Mutating a minibinder against the (p)ppGpp hydrolase of Orientia tsutsugamushi

The binder covers a largely helical surface near the N-terminus of the (p)ppGpp hydrolase from Orientia tsutsugamushi. Nonpolar side chains line this patch, with loops and charged residues around it. The binder, 68 residues long, meets it with its first and second helices and neighbouring loops.

Target sequence: MHPLEVAYMVADYSFETDTIITAILHDTIEDTTLTKEKIGQEFGHNIAEQVSDLTRIKDNKKISSREMIQTLYNRNKTELLLIKLFDRFHNIQTVSIKPYEKRQEIILETQQEFIPLAEYLKLPEIAIELNKYCELYAS

Starting binder: MSLKKLLKKLLKLMVDSGFDNKELKKFAKAIIEFVKYIKNSKNKKYMSKEDAEEIMEIAEKILEKAEK

In silico complex, binder last:
Amino acid sequence: MHPLEVAYMVADYSFETDTIITAILHDTIEDTTLTKEKIGQEFGHNIAEQVSDLTRIKDNKKISSREMIQTLYNRNKTELLLIKLFDRFHNIQTVSIKPYEKRQEIILETQQEFIPLAEYLKLPEIAIELNKYCELYAS
Amino acid sequence: MSLKKLLKKLLKLMVDSGFDNKELKKFAKAIIEFVKYIKNSKNKKYMSKEDAEEIMEIAEKILEKAEK
Repeated sequence: MHPLEVAYMVADYSFETDTIITAILHDTIEDTTLTKEKIGQEFGHNIAEQVSDLTRIKDNKKISSREMIQTLYNRNKTELLLIKLFDRFHNIQTVSIKPYEKRQEIILETQQEFIPLAEYLKLPEIAIELNKYCELYAS
Repeated sequence: MSLKKLLKKLLKLMVDSGFDNKELKKFAKAIIEFVKYIKNSKNKKYMSKEDAEEIMEIAEKILEKAEK
């Protein structure tokens, strides 16, 4: 549909232009010829580190949303937590497309990890909407 | 660094990084729509109308080149 949905949301909630660019790169990079080194050369170390920190694959191993959220929280990466929250908010809106088992995993994870994250980030309106989508699609 | 400068760097990087024309067209269209959105945003002033027009012109040239 459109590849920049998270960036739209970041632009509404963040004052950091680096966070907007990081969100755009995160949304566009998954089929990428772009390396951390190249991103660092073009945008600087901070943006390259932010993009790397959003990667769920570390050392060729996929990590859970809980582990990712805990890591970002422990490193005080509030802006990256915002990106992860909005990524889930976007994905939950179309979760009905997923096979039943995957849909139930996403709903449970959203309830256990992302609704509390939204409240931690002081975004109760996002927490309410996340819960709405979880209830709508739980059947 | 300003959002205009970052977006200019991003557009150049996408062109230079070997994305195919289909991906470049999708990306250029998405940037145009995004810049239209933030130009009109009431919440934050990320760029002027003039800066937005500059970025959109660059993205439209990429779109035209990718459609050849």

All structures and binding effects here come from computation, and none is an experimental measurement. Each candidate carries mutations in the binder and is compared with the running best, initially the starting design.

1. What happens when Glu23 to Asp, in helix 2, is combined with Asn43 to Tyr, in a loop? Result: Predicted affinity is much lower, and the binder has no reliable placement. Glu23 originally sits near the target's like-charged Asp31, and aspartate keeps that charge. Asn43 only grazes the target's Asp12. These sparse contacts do not explain so large a loss.

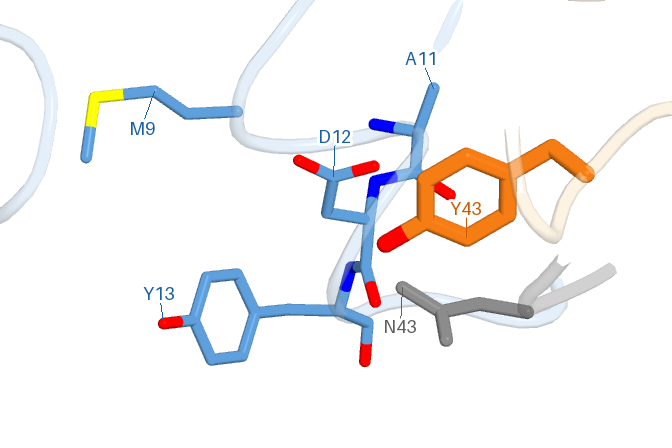
Asn43 to Tyr, overlaid on the earlier pose near the target's Ala11, Asp12 and Tyr13, with the old side chain gray, the new one orange and target residues blue. Only one of the repeated predictions is pictured each time, with dashes for its possible hydrogen bonds; the text counts only contacts that most of the models share.

2. How does the binder respond to Asn43 to Arg with Lys44 to Phe, neighbours in a loop? Result: The pair lowers predicted affinity. Arg43 hydrogen-bonds to the backbone of the target's Asp12 and rests against Asp12 and Phe15. However, Phe44 gives up lysine's packing on the target's Ser14 and Phe15 and only brushes Ile20, while binder Tyr46 stops packing against Ala11. The losses may outweigh the new bond.

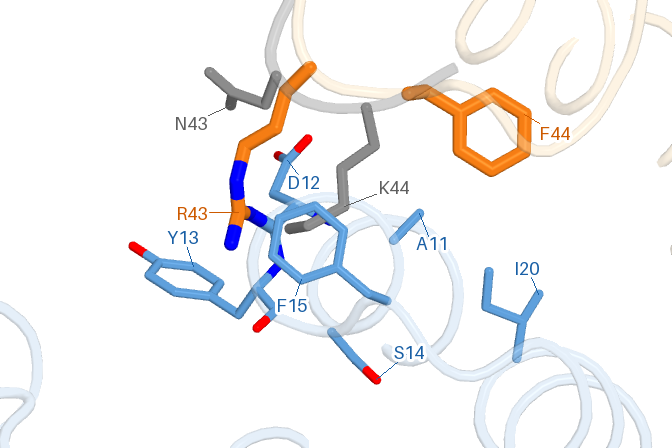
Asn43 to Arg and Lys44 to Phe, with the target's Asp12, Ser14, Phe15 and Ile20.

3. What comes of Leu10 to Ala in helix 1 plus Glu33 to Leu in helix 2? Result: Predicted affinity falls sharply, leaving the bound arrangement uncertain. Leu10 normally lies against the target's Ile24 and Phe43, whereas Glu33 hardly reaches the target's Tyr8. Alanine could leave a gap in the hydrophobic packing, though the two mutations are not separated.

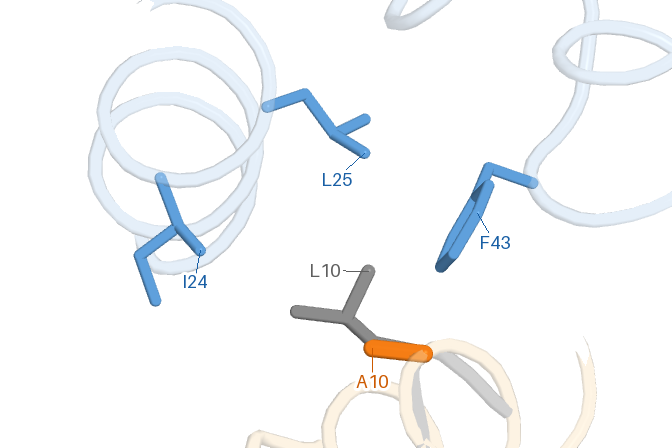
Leu10 to Ala, overlaid on the earlier pose beside the target's Ile24, Leu25 and Phe43.

4. What is the effect of Leu3 to Glu in helix 1, Phe34 to Val in helix 2 and Tyr46 to Ala in a loop? Result: Predicted affinity is far lower, and no dependable complex emerges. In the running best, Leu3 meets the target's Ile21, and Phe34 nestles among the target's Leu4, Ala7, Tyr8, Ala11 and Ile20. Tyr46 covers the target's Ala11, Thr17 and Ile20 and hydrogen-bonds to nearby backbone. Each mutation removes nonpolar surface, so any could contribute.

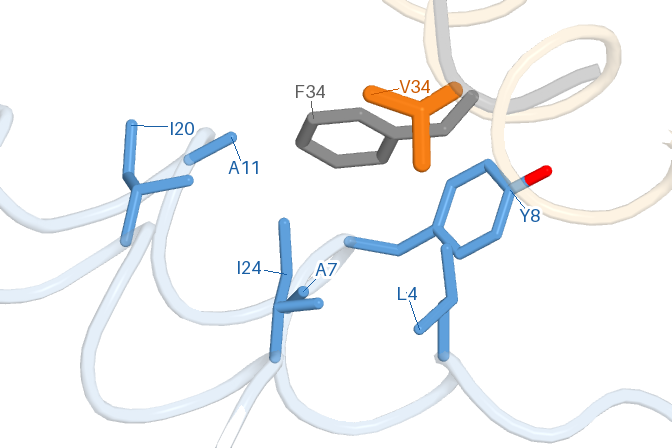
Phe34 to Val, overlaid on the earlier pose among the target's Leu4, Ala7, Tyr8, Ala11 and Ile20.

5. How does a candidate fare with Met14 to Ile in helix 1, Tyr37 to Ile in helix 2 and Lys44 to Arg in a loop? Result: Its predicted affinity is much lower, and its position on the target is unresolved. Met14 starts with only a glancing contact to the target's Thr28. Tyr37 leans on the target's Tyr8 and hydrogen-bonds to Asp12, a bond isoleucine's side chain cannot make. Arginine keeps the charge of Lys44 but may fit differently against the target's Ser14 and Phe15.

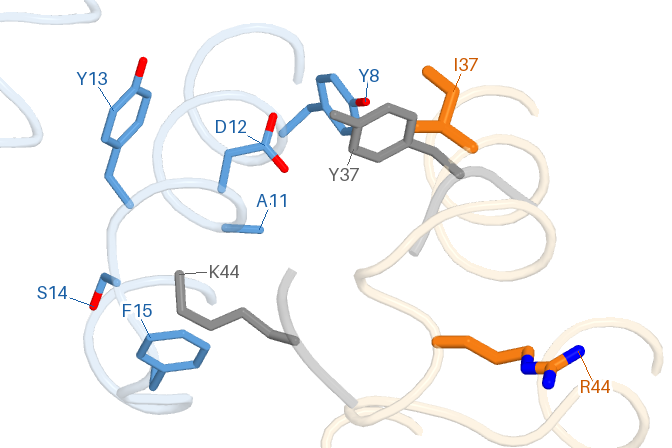
Tyr37 to Ile and Lys44 to Arg, with the target's Tyr8, Asp12, Ser14 and Phe15.

6. What follows from Leu13 to Asp in helix 1, Ile38 to Met in helix 2 and Asn43 to Leu in a loop? Result: Predicted affinity drops steeply, with no trustworthy binding geometry. Binder Ile38 and Asn43 make only marginal contacts beforehand, but Leu13 fits against the target's Leu34, Lys38, Glu42 and Phe43. Putting a negative charge in that partly greasy site, beside Glu42, is a plausible but unisolated cause.

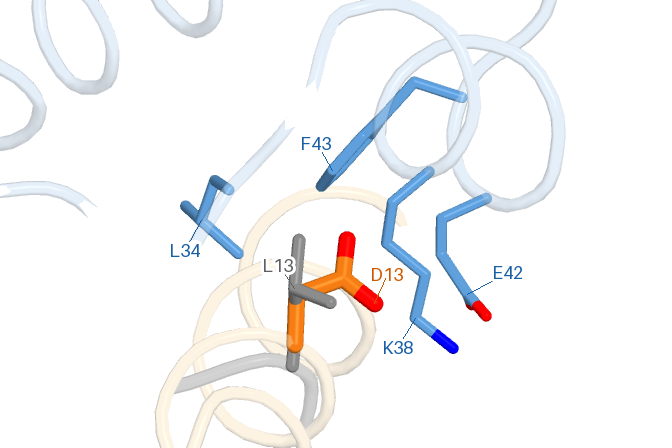
Leu13 to Asp, overlaid on the earlier pose by the target's Leu34, Lys38, Glu42 and Phe43.

7. What do Ser17 to Val in helix 1, Phe34 to Val in helix 2 and Tyr46 to Phe in a loop do together? Result: They give far lower predicted affinity and no well-defined placement. Ser17 bonds to the target's Thr33 through its backbone, which valine could in principle still do. Phe46 lacks tyrosine's hydrogen-bonding hydroxyl, and Val34 lacks the broad ring that meets the target's first helix. Val34 also appears in candidate 4, which raises suspicion without isolating it.

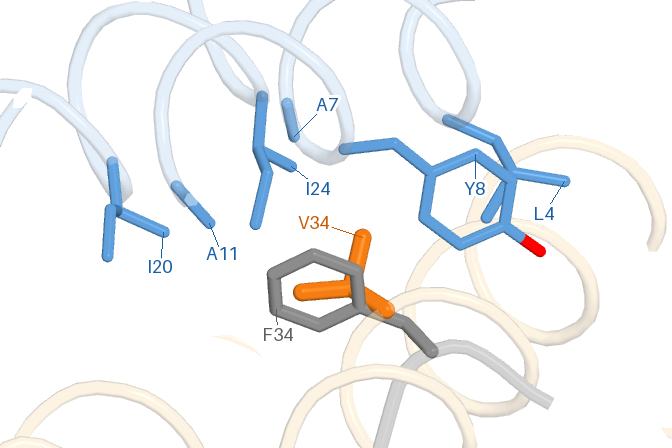
Phe34 to Val, with the target's Leu4, Ala7, Tyr8, Ala11 and Ile20.

8. What about Phe34 to Tyr in helix 2 with Ser41 to Val in a loop? Result: Predicted affinity is lower. Tyr34 keeps most of phenylalanine's packing and hydrogen-bonds to the backbone of the target's Ala7, but loses Ala11. Binder Tyr37 also stops packing against the target's Asp12. Position 41 makes no lasting contact either way. The hydroxyl may sit awkwardly in this nonpolar site, although Val41 could act through the loop's shape.

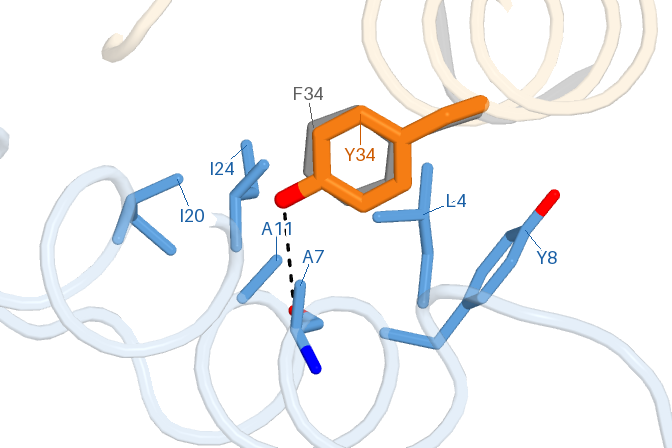
Phe34 to Tyr, with the target's Leu4, Ala7, Tyr8, Ala11 and Ile20.

9. What does Leu7 to Gly do in helix 1? Result: This single mutation makes predicted affinity much lower and leaves the docking uncertain. Leu7 rests on the target's Ile21. Glycine has no side chain to offer and tends to destabilize helices, so both the contact and the helix supporting it may suffer.

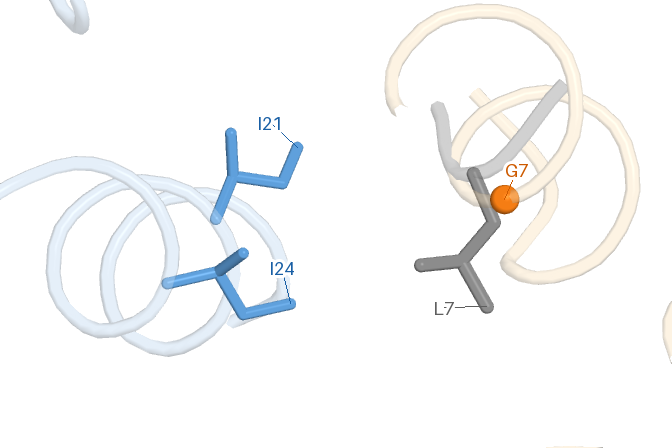
Leu7 to Gly, with the target's Ile21 and Ile24.

10. How does Met14 to Ile, in helix 1, behave alone? Result: Predicted affinity is about the same, and the running best stands. The faint contact with the target's Thr28 disappears, as does packing between binder Leu13 and the target's Glu42. This tolerance suggests that the loss in candidate 5 involves Tyr37 to Ile, Lys44 to Arg or both.

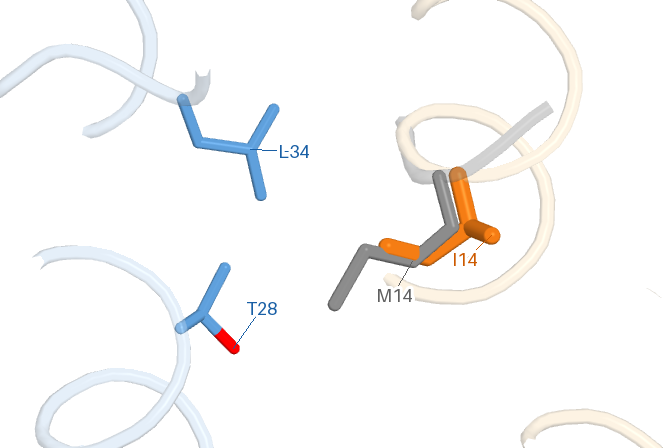
Met14 to Ile, with the target's Thr28 and Leu34.

11. What happens with Phe19 to Tyr, in the loop between helices 1 and 2? Result: Predicted affinity barely changes, so the mutation is not kept. Phe19 skims the target's Asp31, while Tyr19 settles against Thr32. Binder Met1 and Leu6 gain nonpolar contacts as Leu3, Leu10 and Ala30 lose some, and these shifts seem to cancel.

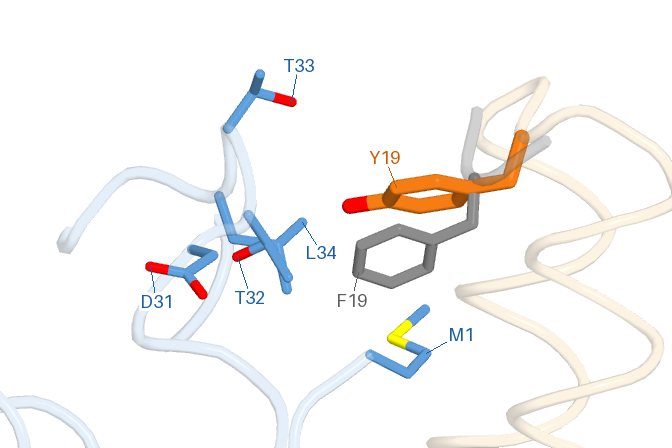
Phe19 to Tyr, with the target's Asp31, Thr32 and Thr33.

12. What is the effect of Ser17 to Glu in helix 1? Result: Predicted affinity is higher, and this candidate becomes the running best. In place of serine's backbone hydrogen bond to the target's Thr33, Glu17 forms a salt bridge with the target's Lys38. A longer, negative side chain plausibly suits this positive neighbour. Packing also shifts: binder Leu6 gains the target's Leu25, and binder Leu10 trades Ile24 for Thr28.

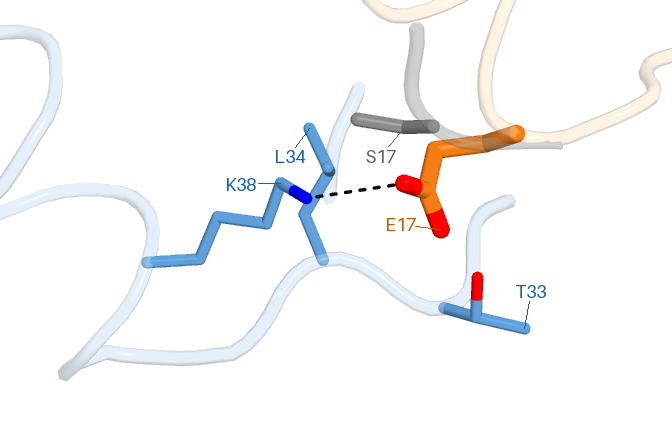
Ser17 to Glu, with the target's Thr33, Leu34 and Lys38.

13. How does the binder respond to Lys9 to Arg in helix 1? Result: Predicted affinity is lower. Arg9 keeps lysine's hydrogen bond to the backbone of the target's Glu42 but loses its packing against Glu42 and Phe43. Binder Leu10 also leaves the target's Thr28. The charge is unchanged, so a poorer fit in this setting may be responsible.

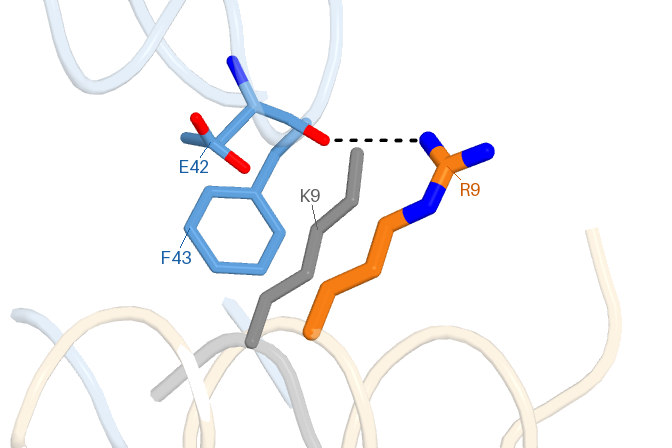
Lys9 to Arg, with the target's Glu42 and Phe43.

14. What comes of Leu6 to Lys together with Lys9 to Arg, both in helix 1? Result: Predicted affinity is higher, and both mutations enter the running best. Leu6 lies against the target's Ile21, Ile24, Leu25 and Phe43. Lys6 keeps Ile21, hydrogen-bonds to the target's Thr17 and forms a salt bridge with Asp18. Binder Leu10 now covers Ile24 and Leu25, and Arg9 rests on Phe43. Since Arg9 alone is unfavorable, the comparison credits Lys6, whose nonpolar stem and charged tip seem suited to this boundary between greasy and acidic surface.

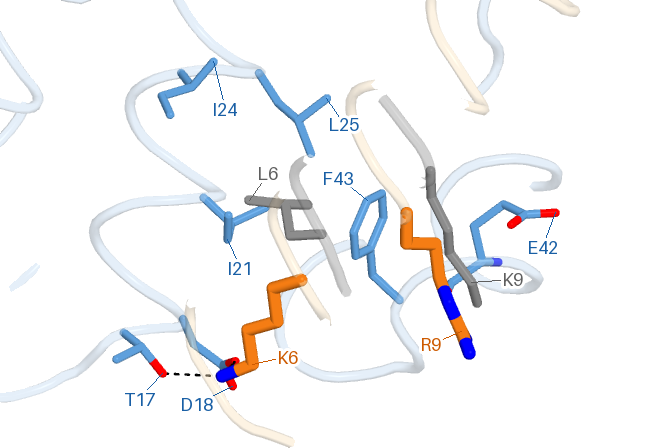
Leu6 to Lys and Lys9 to Arg, with the target's Thr17, Asp18, Ile21, Glu42 and Phe43.

15. How does a candidate fare with Ala30 to Leu and Ile31 to Met in helix 2, plus Tyr46 to Leu in a loop? Result: Its predicted affinity is higher, and all three mutations are carried forward. Ala30 reaches only the target's Leu4, whereas Leu30 also covers the target's Met1 and Pro3. Met31, like isoleucine, makes little contact. Leu46 keeps the target's Ala11 but gives up Thr17, Ile20 and a hydrogen bond to the Ser14 backbone. Binder Lys44 now bonds to the backbone of Ala11 and Ser14, perhaps compensating. No single mutation can be credited, but Tyr46 appears replaceable here.

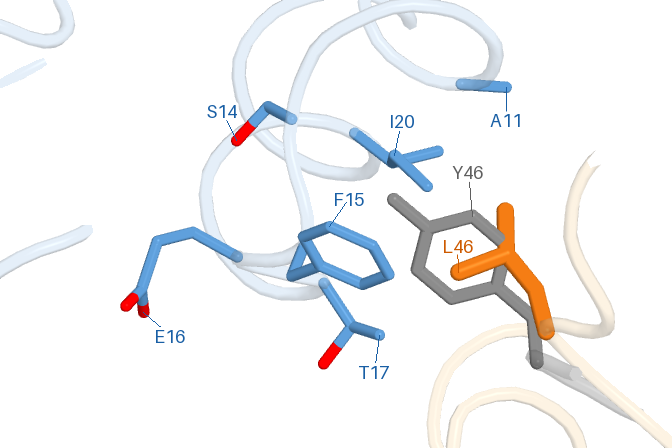
Tyr46 to Leu, with the target's Ala11, Ser14, Thr17 and Ile20.

16. What does Ser48 to Leu do in a loop? Result: It lowers predicted affinity. Neither residue stays in touch with the target, so the effect is presumably indirect. Binder Lys44 loses its bond to the target's Ser14 and binder Lys26 leaves the target's Met1, while binder Asn43 and Leu46 gain contacts. The loop may be rearranging.

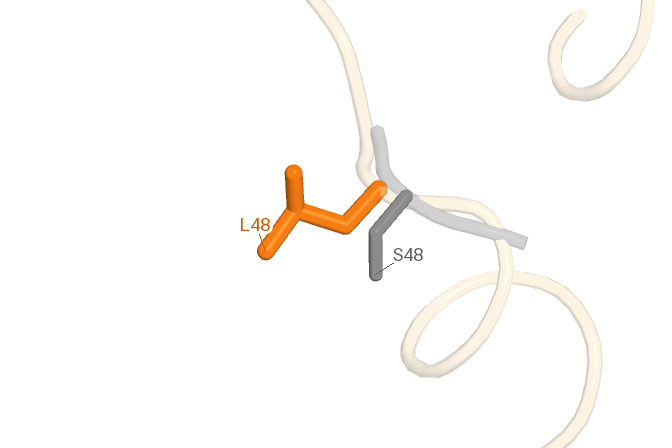
Ser48 to Leu, with no target residue near enough to be drawn.

17. What follows from Phe19 to Asn and Leu46 to Ile, in separate loops? Result: Predicted affinity is far lower. In the running best, Phe19 lies across the target's Thr28, Asp31 and Thr32, but the small, polar Asn19 only grazes that region. Ile46 retains the target's Ala11 and adds Ile20, yet binder Lys44 loses its bonds to the target backbone. Either the missing ring or the altered loop could be responsible.

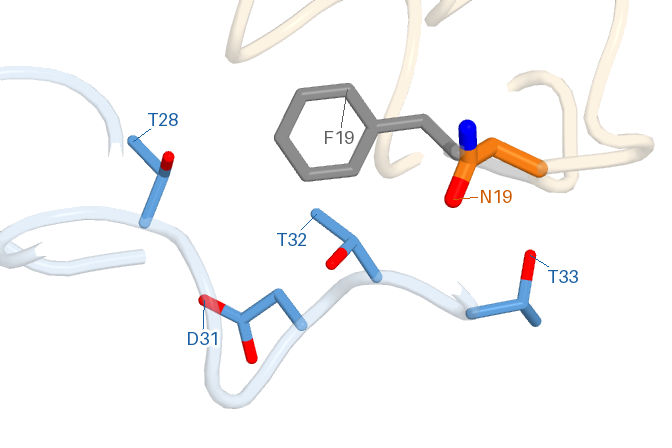
Phe19 to Asn, with the target's Thr28, Asp31, Thr32 and Thr33.

18. What happens with Asn43 to Lys in a loop? Result: Predicted affinity is essentially unchanged, and the running best stays. Asn43 has no persistent contact at this stage, while Lys43 rests against the target's Asp12 without forming a salt bridge. Binder Lys44 gains the target's Tyr13 but loses its bond to Ala11, which may offset any benefit.

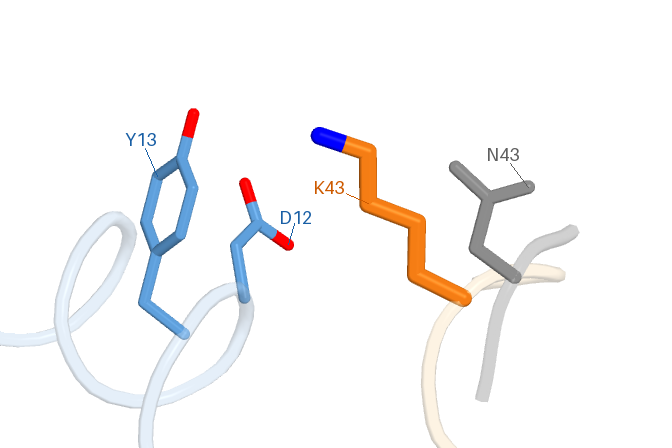
Asn43 to Lys, with the target's Asp12 and Tyr13.

The best design overall is candidate 15, which carries Leu6 to Lys, Lys9 to Arg, Ser17 to Glu, Ala30 to Leu, Ile31 to Met and Tyr46 to Leu. Its predicted affinity is much higher than the starting design's, and its interface is modelled with confidence.

Final binder: MSLKKKLKRLLKLMVDEGFDNKELKKFAKLMIEFVKYIKNSKNKKLMSKEDAEEIMEIAEKILEKAEK

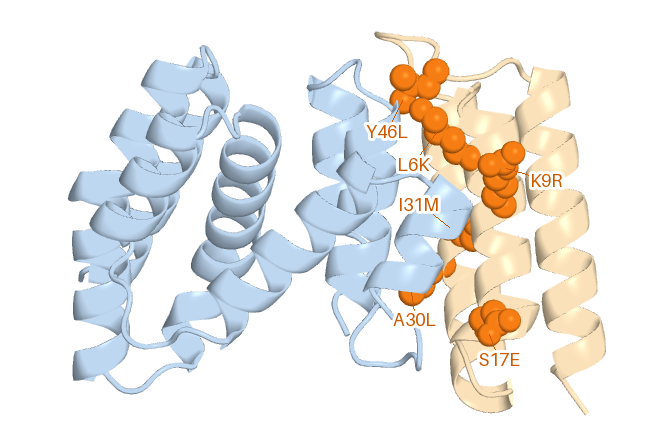
The whole final complex, with the target pale blue, the binder pale orange and side chains that differ from the start as orange spheres.

The predictions favor a binder with a hydrophobic centre and suitable charges at its rim. On helix 1, they favor keeping Leu7, along with Leu10 and Leu13 against the target's Ile24, Leu25, Leu34 and Phe43. On helix 2, they favor Phe34 against the target's first helix, Tyr37 by its Tyr8 and Asp12, and Leu30 over its N-terminus. Only Leu7 among these is tested alone. At the rim, they favor binder Lys6 by the target's Asp18 and binder Glu17 by its Lys38, although the final model shows packing rather than a salt bridge for the latter pair. In the binder's loops, the favored pattern is an aromatic ring at 19, Lys44 bonding to the target backbone and leucine at 46.

The predictions disfavor glycine at binder position 7, leucine at 48 and Arg9 without Lys6. Combinations that shrink positions 10, 19, 34 or 37, or put an acid at 13, also fare poorly. An added hydrogen bond is best weighed against the packing lost around it.